Q: The target is a HicB-like antitoxin of toxin-antitoxin system domain-containing protein, with this sequence: MKLLNYRILLRKEPGGGYTVIVPSLPGCVTYGDTIEGAIKMAKEAIELYIESLKIHGEEIPTEEDTLEYTLTIQSHA

The starting minibinder is: NRKELKELIELFRPAVNEVAENRDKISDKDFKDLIKFFEKQKKKIIASSKVEDKELIKTLEEILEILKKQ

Structure prediction before any mutation:
């Protein structure tokens, strides 16, 4: 069994709950009322996404060489 | 493995329902990206279609119908 690691981003929605996106897997999106629920659904979505890539013979993205930075910019109006 | 893909989609169906029931809380971009993912999967399966893929295609169509009703 091969282990893969993916970063997830949780966005707390103004109306409540959390949208989860997976930066390395475009279109891998879930939602949950709690952080724990959103993460559980994200795991299922990632597993589905990876299996889909395998079936179609597509390369599976990895994050082993990925660095994450946060940039601060000034927005000009 | 297409059998495994269908099983994973069935496990993911509750998450699809959560996204659809909470459409108003999810950005248009994120929602459209999810629809595009399933549309892409459906198109790819149809392009390489085999007889055993009929149930997988039906499952993908059901998922898309749930999402698009919102």
């Amino acid at each position: 069994m091969k282990l893969l690691n993916y970063r997830i981003l949780l966005r707390k929605e103004p109306g409540g709950g959390y949208t989860v996106i997976v930066p390395s897997l475009p279109g891998c999106v879930t939602y949950g009322d709690t952080i724990e629920g959103a993460i559980k659904m994200a795991k299922e979505a990632i597993e589905l996404y990876i299996e889909s890539l395998k079936i179609h013979g597509e390369e599976i993205p990895t994050e082993e060489d990925t660095l994450e930075y946060t940039l601060t910019i000034q927005s000009h109006a | 493995n297409r059998k495994e893909l269908k099983e994973l989609i069935e496990l993911f169906r509750p998450a699809v329902n959560e996204v659809a029931e909470n459409r108003d809380k999810i950005s248009d971009k994120d929602f459209k990206d999810l629809i595009k993912f399933f549309e892409k999967q459906k198109k790819k399966i149809i392009a390489s279609s085999k007889v055993e893929d009929k149930e997988l295609i039906k499952t993908l169509e059901e998922i898309l119908e749930i999402l698009k009703k919102q």

A: Every structure and binding effect discussed here is computed rather than measured.

Q: In the binder, N1 makes a backbone hydrogen bond to target E51. Along helix 1, L8 lies against target E47, L48 and E51, L11 grazes target E44, and A15 meets target M41. Is N1S+L8M+L11K+A15Q predicted to bind more strongly?

A: Yes, predicted binding is stronger, and this becomes the current lead. Q15 keeps target M41, adds T30 and hydrogen-bonds to the Y31 backbone. Binder S1 and K11 behave like their predecessors, while M8 loses target E47. An amide reaching the target's strand may explain the gain, though no mutation is isolated.

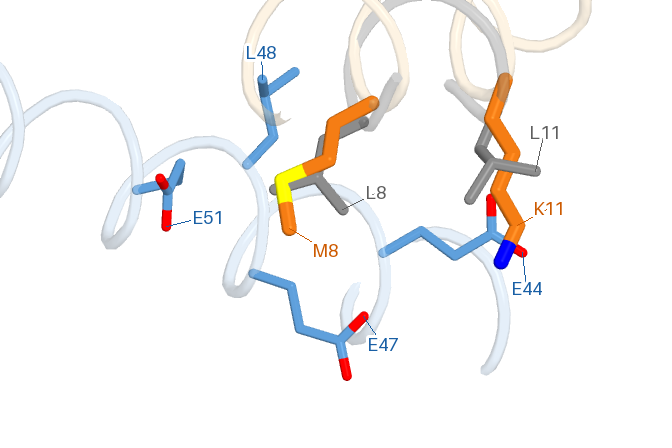
L8M and L11K beside target E44, E47, L48 and E51, with old side chains gray, new ones orange and target residues blue. In every panel, a dashed line is a polar contact in that particular model; some don't hold up in repeat predictions, and the text doesn't count them.

Q: Binder N22 rests on target Y31. In helix 2, D30 forms a salt bridge with target R11, L34 skims target G27 and V29, and Q41 hydrogen-bonds to target S52. Would you expect N22I+D30K+L34F+Q41N to help engagement?

A: No, it is expected to hinder engagement severely, so the lead stays. No reliable bound arrangement emerges. Putting a positive lysine beside target R11 is one plausible cause.

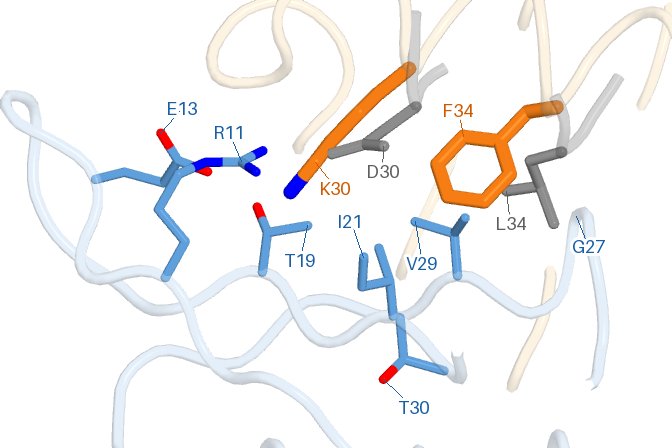
D30K and L34F overlaid on the earlier pose, near target R11, G27 and V29.

Q: Binder F12 in helix 1 touches target T30, A45 and L48, and F37 in helix 2 meets target Y49. After F12V+F37R, how well does it bind?

A: Far less well, by prediction, and both mutations are dropped. The binder cannot be placed with confidence. Shrinking one aromatic side chain and swapping the other for a charge probably undermines the hydrophobic interface.

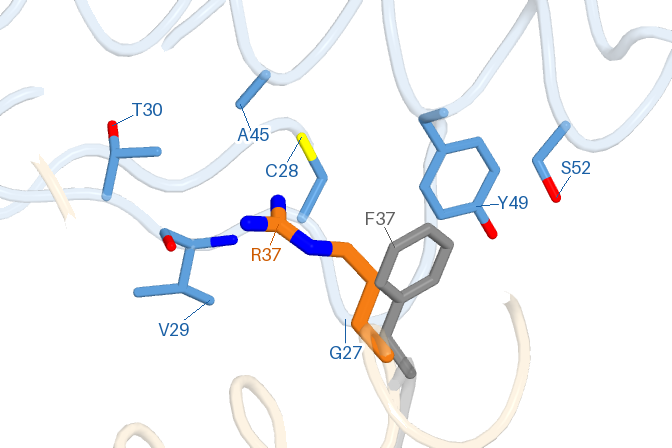
F37R among target C28, V29, A45 and Y49.

Q: Binder R2, at the start of helix 1, leans on target I55, while D30 pairs with target R11 and touches V29. Does R2E+D30S make a weaker binder?

A: Not weaker; it is predicted to be stronger, and becomes the current lead. The pose shifts, E2 has no lasting contact, and S30 hydrogen-bonds to target R11, E13 and T19. Binder K11 also gains a salt bridge with target E44. A small, neutral hydroxyl may suit the mixed charges of target R11 and E13 better than aspartate does.

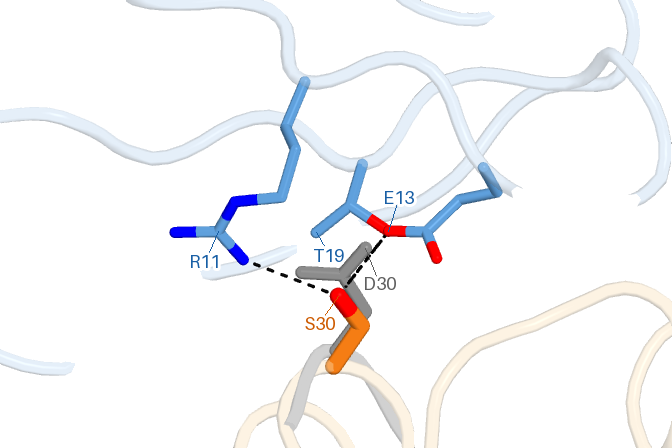
D30S with target R11, E13 and T19, the old binder overlaid on the new pose.

Q: Binder I9 in helix 1 touches target L48, and S30 holds those hydrogen bonds. Claim: I9A+S30H and the current lead bind about equally. True or false?

A: False; predicted binding is far worse, and the lead stands. A9 loses steady contact. H30 still bonds to target R11 and E13, but only touches T19, and binder K11 loses its salt bridge. Both the lost hydrophobic contact and the bulkier ring could contribute.

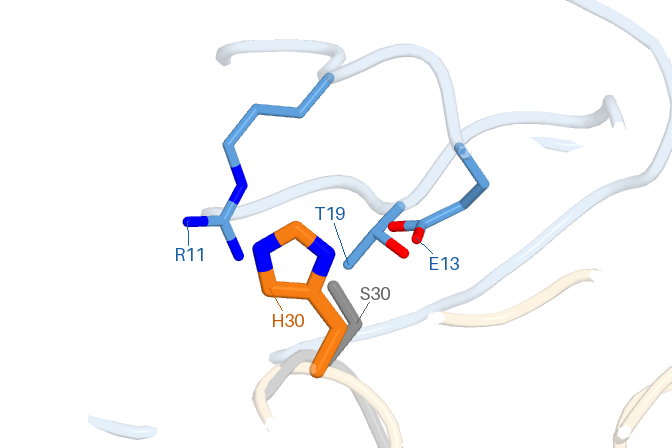
S30H beside target R11, E13 and T19.

Q: Binder E2 has no stable partner, while Q15 hydrogen-bonds to target T30 and the Y31 backbone. Is E2R+Q15A, which restores both starting residues, predicted to bind more strongly?

A: No, it is predicted to bind far more weakly and is set aside. R2 regains target I55 and A15 touches target M41, but a methyl group cannot replace glutamine's hydrogen bonds. Their loss is the likelier cause.

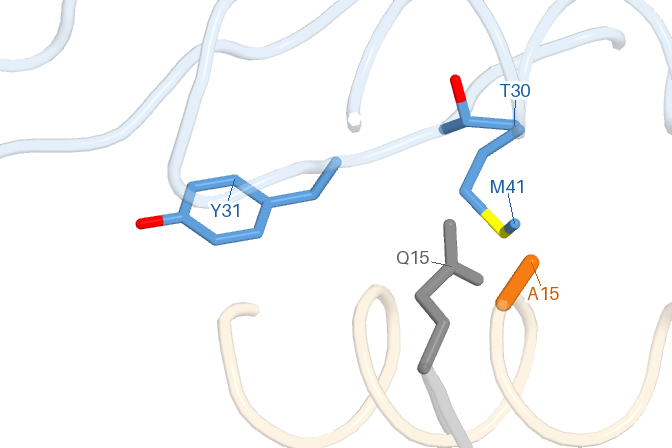
Q15A with target T30, Y31 and M41.

Q: Binder V19 in helix 1 touches target Y31, and F37 now nestles among target C28, A45, L48 and Y49. Would you expect V19F+F37D to help?

A: No, it should greatly hinder modelled binding, so neither is kept. There is no trustworthy pose to inspect, but burying a carboxylate in that largely hydrophobic patch is probably costly. The larger F19 might also crowd target Y31.

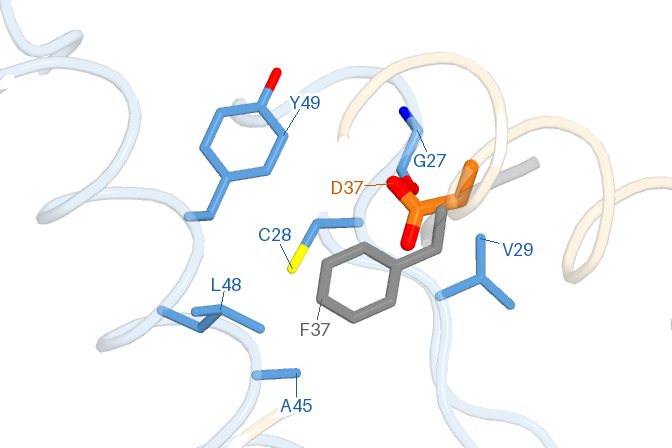
F37D among target C28, A45, L48 and Y49.

Q: Binder I26, in the loop between helices 1 and 2, contacts target E13 and Y31. K44 in helix 2 touches target S52 and H56 and forms a salt bridge with E58. After I26E+K44R, how well does it bind?

A: Much less well in the prediction, leaving the lead unchanged. The pose is uncertain. Since K44R preserves the charge, suspicion falls more on I26E, which puts an acid near target E13.

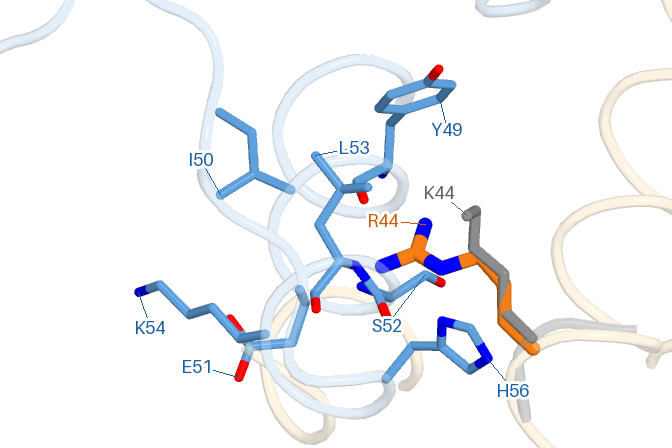
K44R overlaid on the earlier pose, near target Y49, S52, L53 and H56.

Q: In binder helix 2, K40 hydrogen-bonds to target Y49 and the P26 backbone, and S48 to the backbone of target I55. Does K40W+S48M weaken binding?

A: Yes, predicted binding is much weaker, and the pair is discarded. W40 lies against target Y49, S52 and L53, and M48 against target I55 and H56, without the old hydrogen bonds. Binder F37 and Q41 lose contact with target Y49, suggesting that the bulky tryptophan displaces its neighbors.

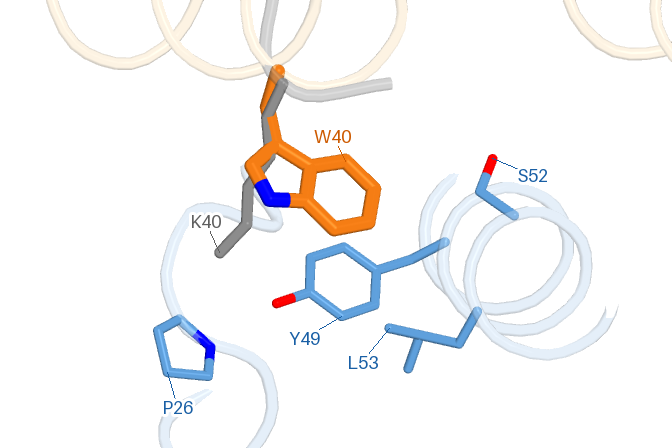
K40W with target P26, Y49, S52 and L53.

Q: Binder K11 has its salt bridge to target E44, and A47 in helix 2 just brushes target H56. Claim: K11H+A47N binds about as well as the current lead. True or false?

A: False; it is computed to bind far worse, so the lead holds. H11 hydrogen-bonds to target E44, and N47 still only brushes target H56. Histidine is mostly neutral, so losing the charge pair on this acidic target helix may be the main cost.

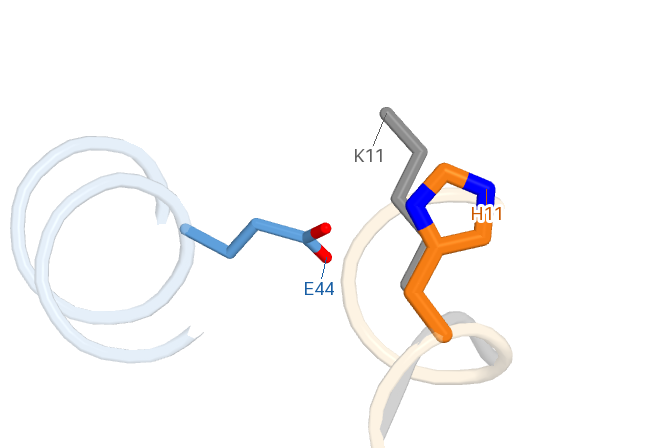
K11H beside target E44.

Q: Binder F12 covers target M41, E44, A45 and L48, while F37 covers target C28, A45, L48 and Y49. Is F12T+F37Q predicted to bind more strongly?

A: No, the prediction is far weaker binding, and both phenylalanines stay. T12 scarcely reaches target L48, and Q37 contacts target V29 instead of its old partners. These smaller, polar residues apparently leave the target helix's hydrophobic face poorly covered.

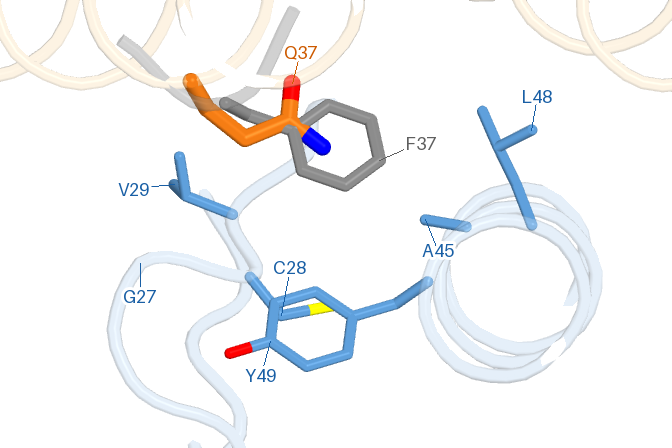
F37Q near target V29, A45, L48 and Y49.

Q: Binder K40 still bonds to target P26 and Y49, and K44 meets target S52, H56 and E58. Would you expect K40I+K44R to help?

A: Yes, it is expected to help, and it becomes the current lead. I40 trades its hydrogen bonds for contact with target G27. R44 keeps the salt bridge to target E58, hydrogen-bonds to Y49 and S52, and lies along L53 and H56. Arginine's broad guanidinium group may account for the gain, though I40 could contribute. This also strengthens the case against I26E in the earlier pair.

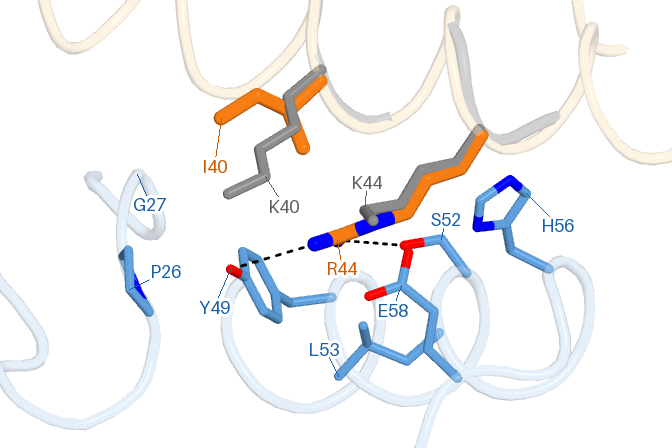
K44R and K40I with target G27, Y49, S52, H56 and E58.

Q: Binder Q15 bonds to target T30 and Y31. In helix 2, D33 touches target V29, Q41 contacts target L48 and Y49 and bonds to S52, and A47 grazes target H56. After Q15L+D33A+Q41N+A47S, how well does it bind?

A: Less well, by prediction, so the lead remains. L15 touches target Y31 and M41 but loses the hydrogen bonds, and the shorter N41 keeps its bond to target S52 but loses Y49. A33 retains target V29, and S47 gains a bond to target H56. The losses at binder positions 15 and 41 probably outweigh that gain.

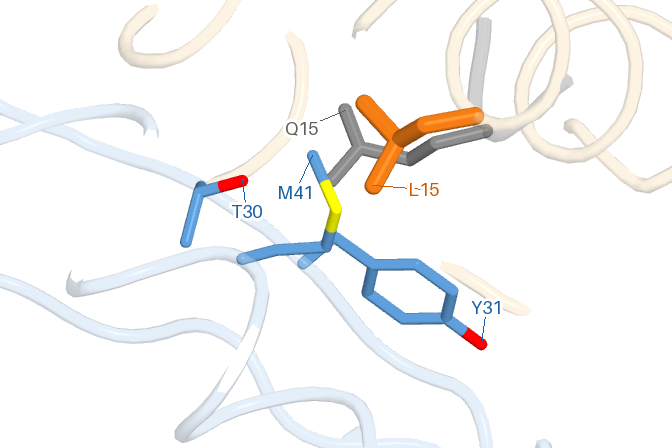
Q15L beside target T30, Y31 and M41.

Q: In binder helix 1, L5 touches target E51 and I55, and F12 covers the patch around target A45 and L48. In helix 2, K29 sits near the like charge of target R11, and R44 bonds to target Y49, S52 and E58. Does L5T+F12M+K29R+R44M make a weaker binder?

A: Yes, a much weaker one as modelled, and none of it carries forward. T5 loses target E51, M12 loses target L48, and R29 still faces a positive charge. M44 keeps some packing but no hydrogen bonds or salt bridge. Methionine seems a poor substitute for either the ring or the guanidinium, though the effects cannot be separated.

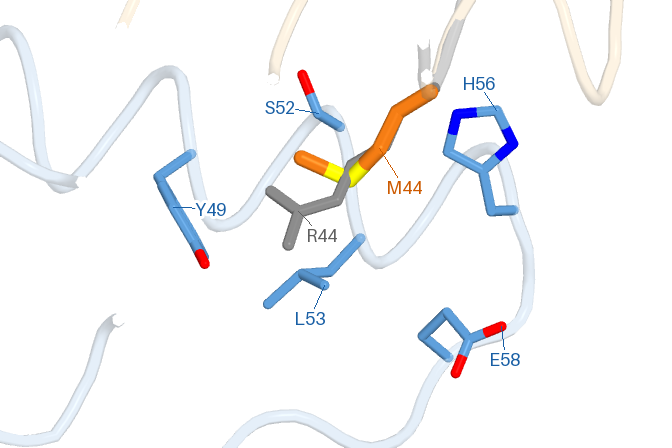
R44M with target Y49, S52, L53, H56 and E58.

Q: Binder E18 in helix 1 sits near another acid, target D33, while the binder's own D33 touches target V29. Claim: E18Y+D33V and the current lead bind about equally. True or false?

A: False; predicted binding is worse, and the lead is retained. Y18 rests against target Y31 and D33, and V33 keeps target V29. Removing a repulsion looks favorable, so the contacts do not explain this result.

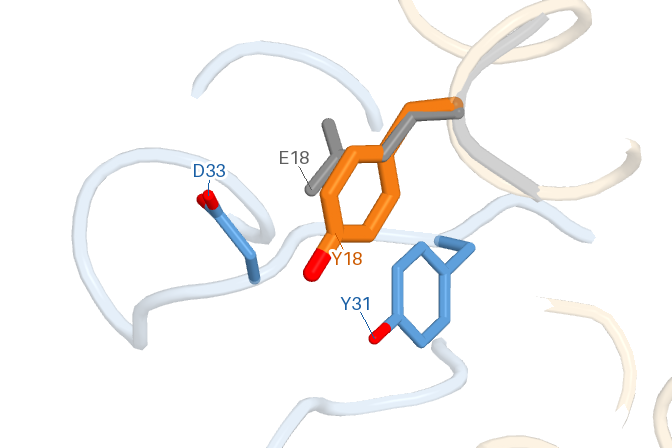
E18Y beside target Y31 and D33.

Q: Binder P14 in helix 1 has no consistent target contact, and L34 in helix 2 lies across target V29, T30 and Y31. Is P14E+L34I predicted to bind more strongly?

A: Yes, predicted binding improves, making this the current lead. I34 keeps target V29 and T30, while E14 sits near the like charge of target E44. Neither contact explains the gain. Replacing proline may steady helix 1, where K11 now forms a salt bridge with target E47 and M8 reaches target I55.

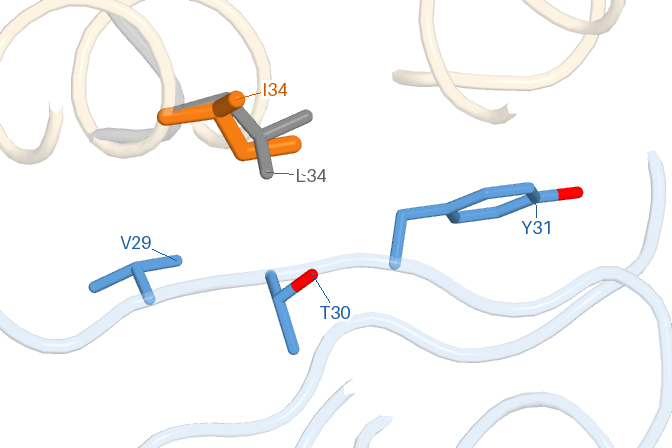
L34I with target V29, T30 and Y31.

Q: Which design is best overall?

A: That last lead, carrying N1S+R2E+L8M+L11K+P14E+A15Q+D30S+L34I+K40I+K44R. It is predicted to bind far better than the start, with a confidently modelled interface. Its sequence is: SEKELKEMIEKFREQVNEVAENRDKISDKSFKDIIKFFEIQKKRIIASSKVEDKELIKTLEEILEILKKQ

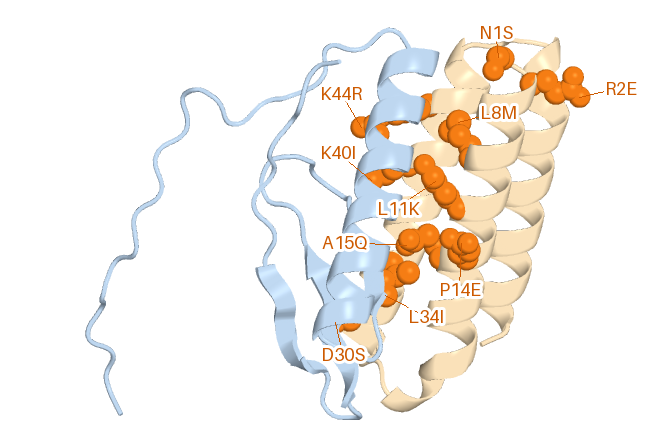
The final complex, with the target pale blue, the binder pale orange and side chains that differ from the start as orange spheres.

Q: What does this target want from a binder?

A: The predictions favor a hydrophobic center ringed by specific polar contacts, although grouped mutations make each position's role an inference. Binder F12 and F37 supply aromatic cover around target A45, L48 and Y49. On the target's strands, an amide at binder position 15 suits T30, a small hydroxyl at 30 suits R11 and E13, and aliphatic residues at 26 and 34 cover Y31 and V29. A positive charge at binder position 11 complements target E44 or E47, and arginine at 44, alongside isoleucine at 40, links target Y49, S52 and E58.

In the binder, the predictions disfavor replacing either phenylalanine, removing the hydrogen bonds at 15 or 44, and placing an acid at 26, a large residue at 30 or tryptophan at 40. Proline within helix 1 may also be best avoided.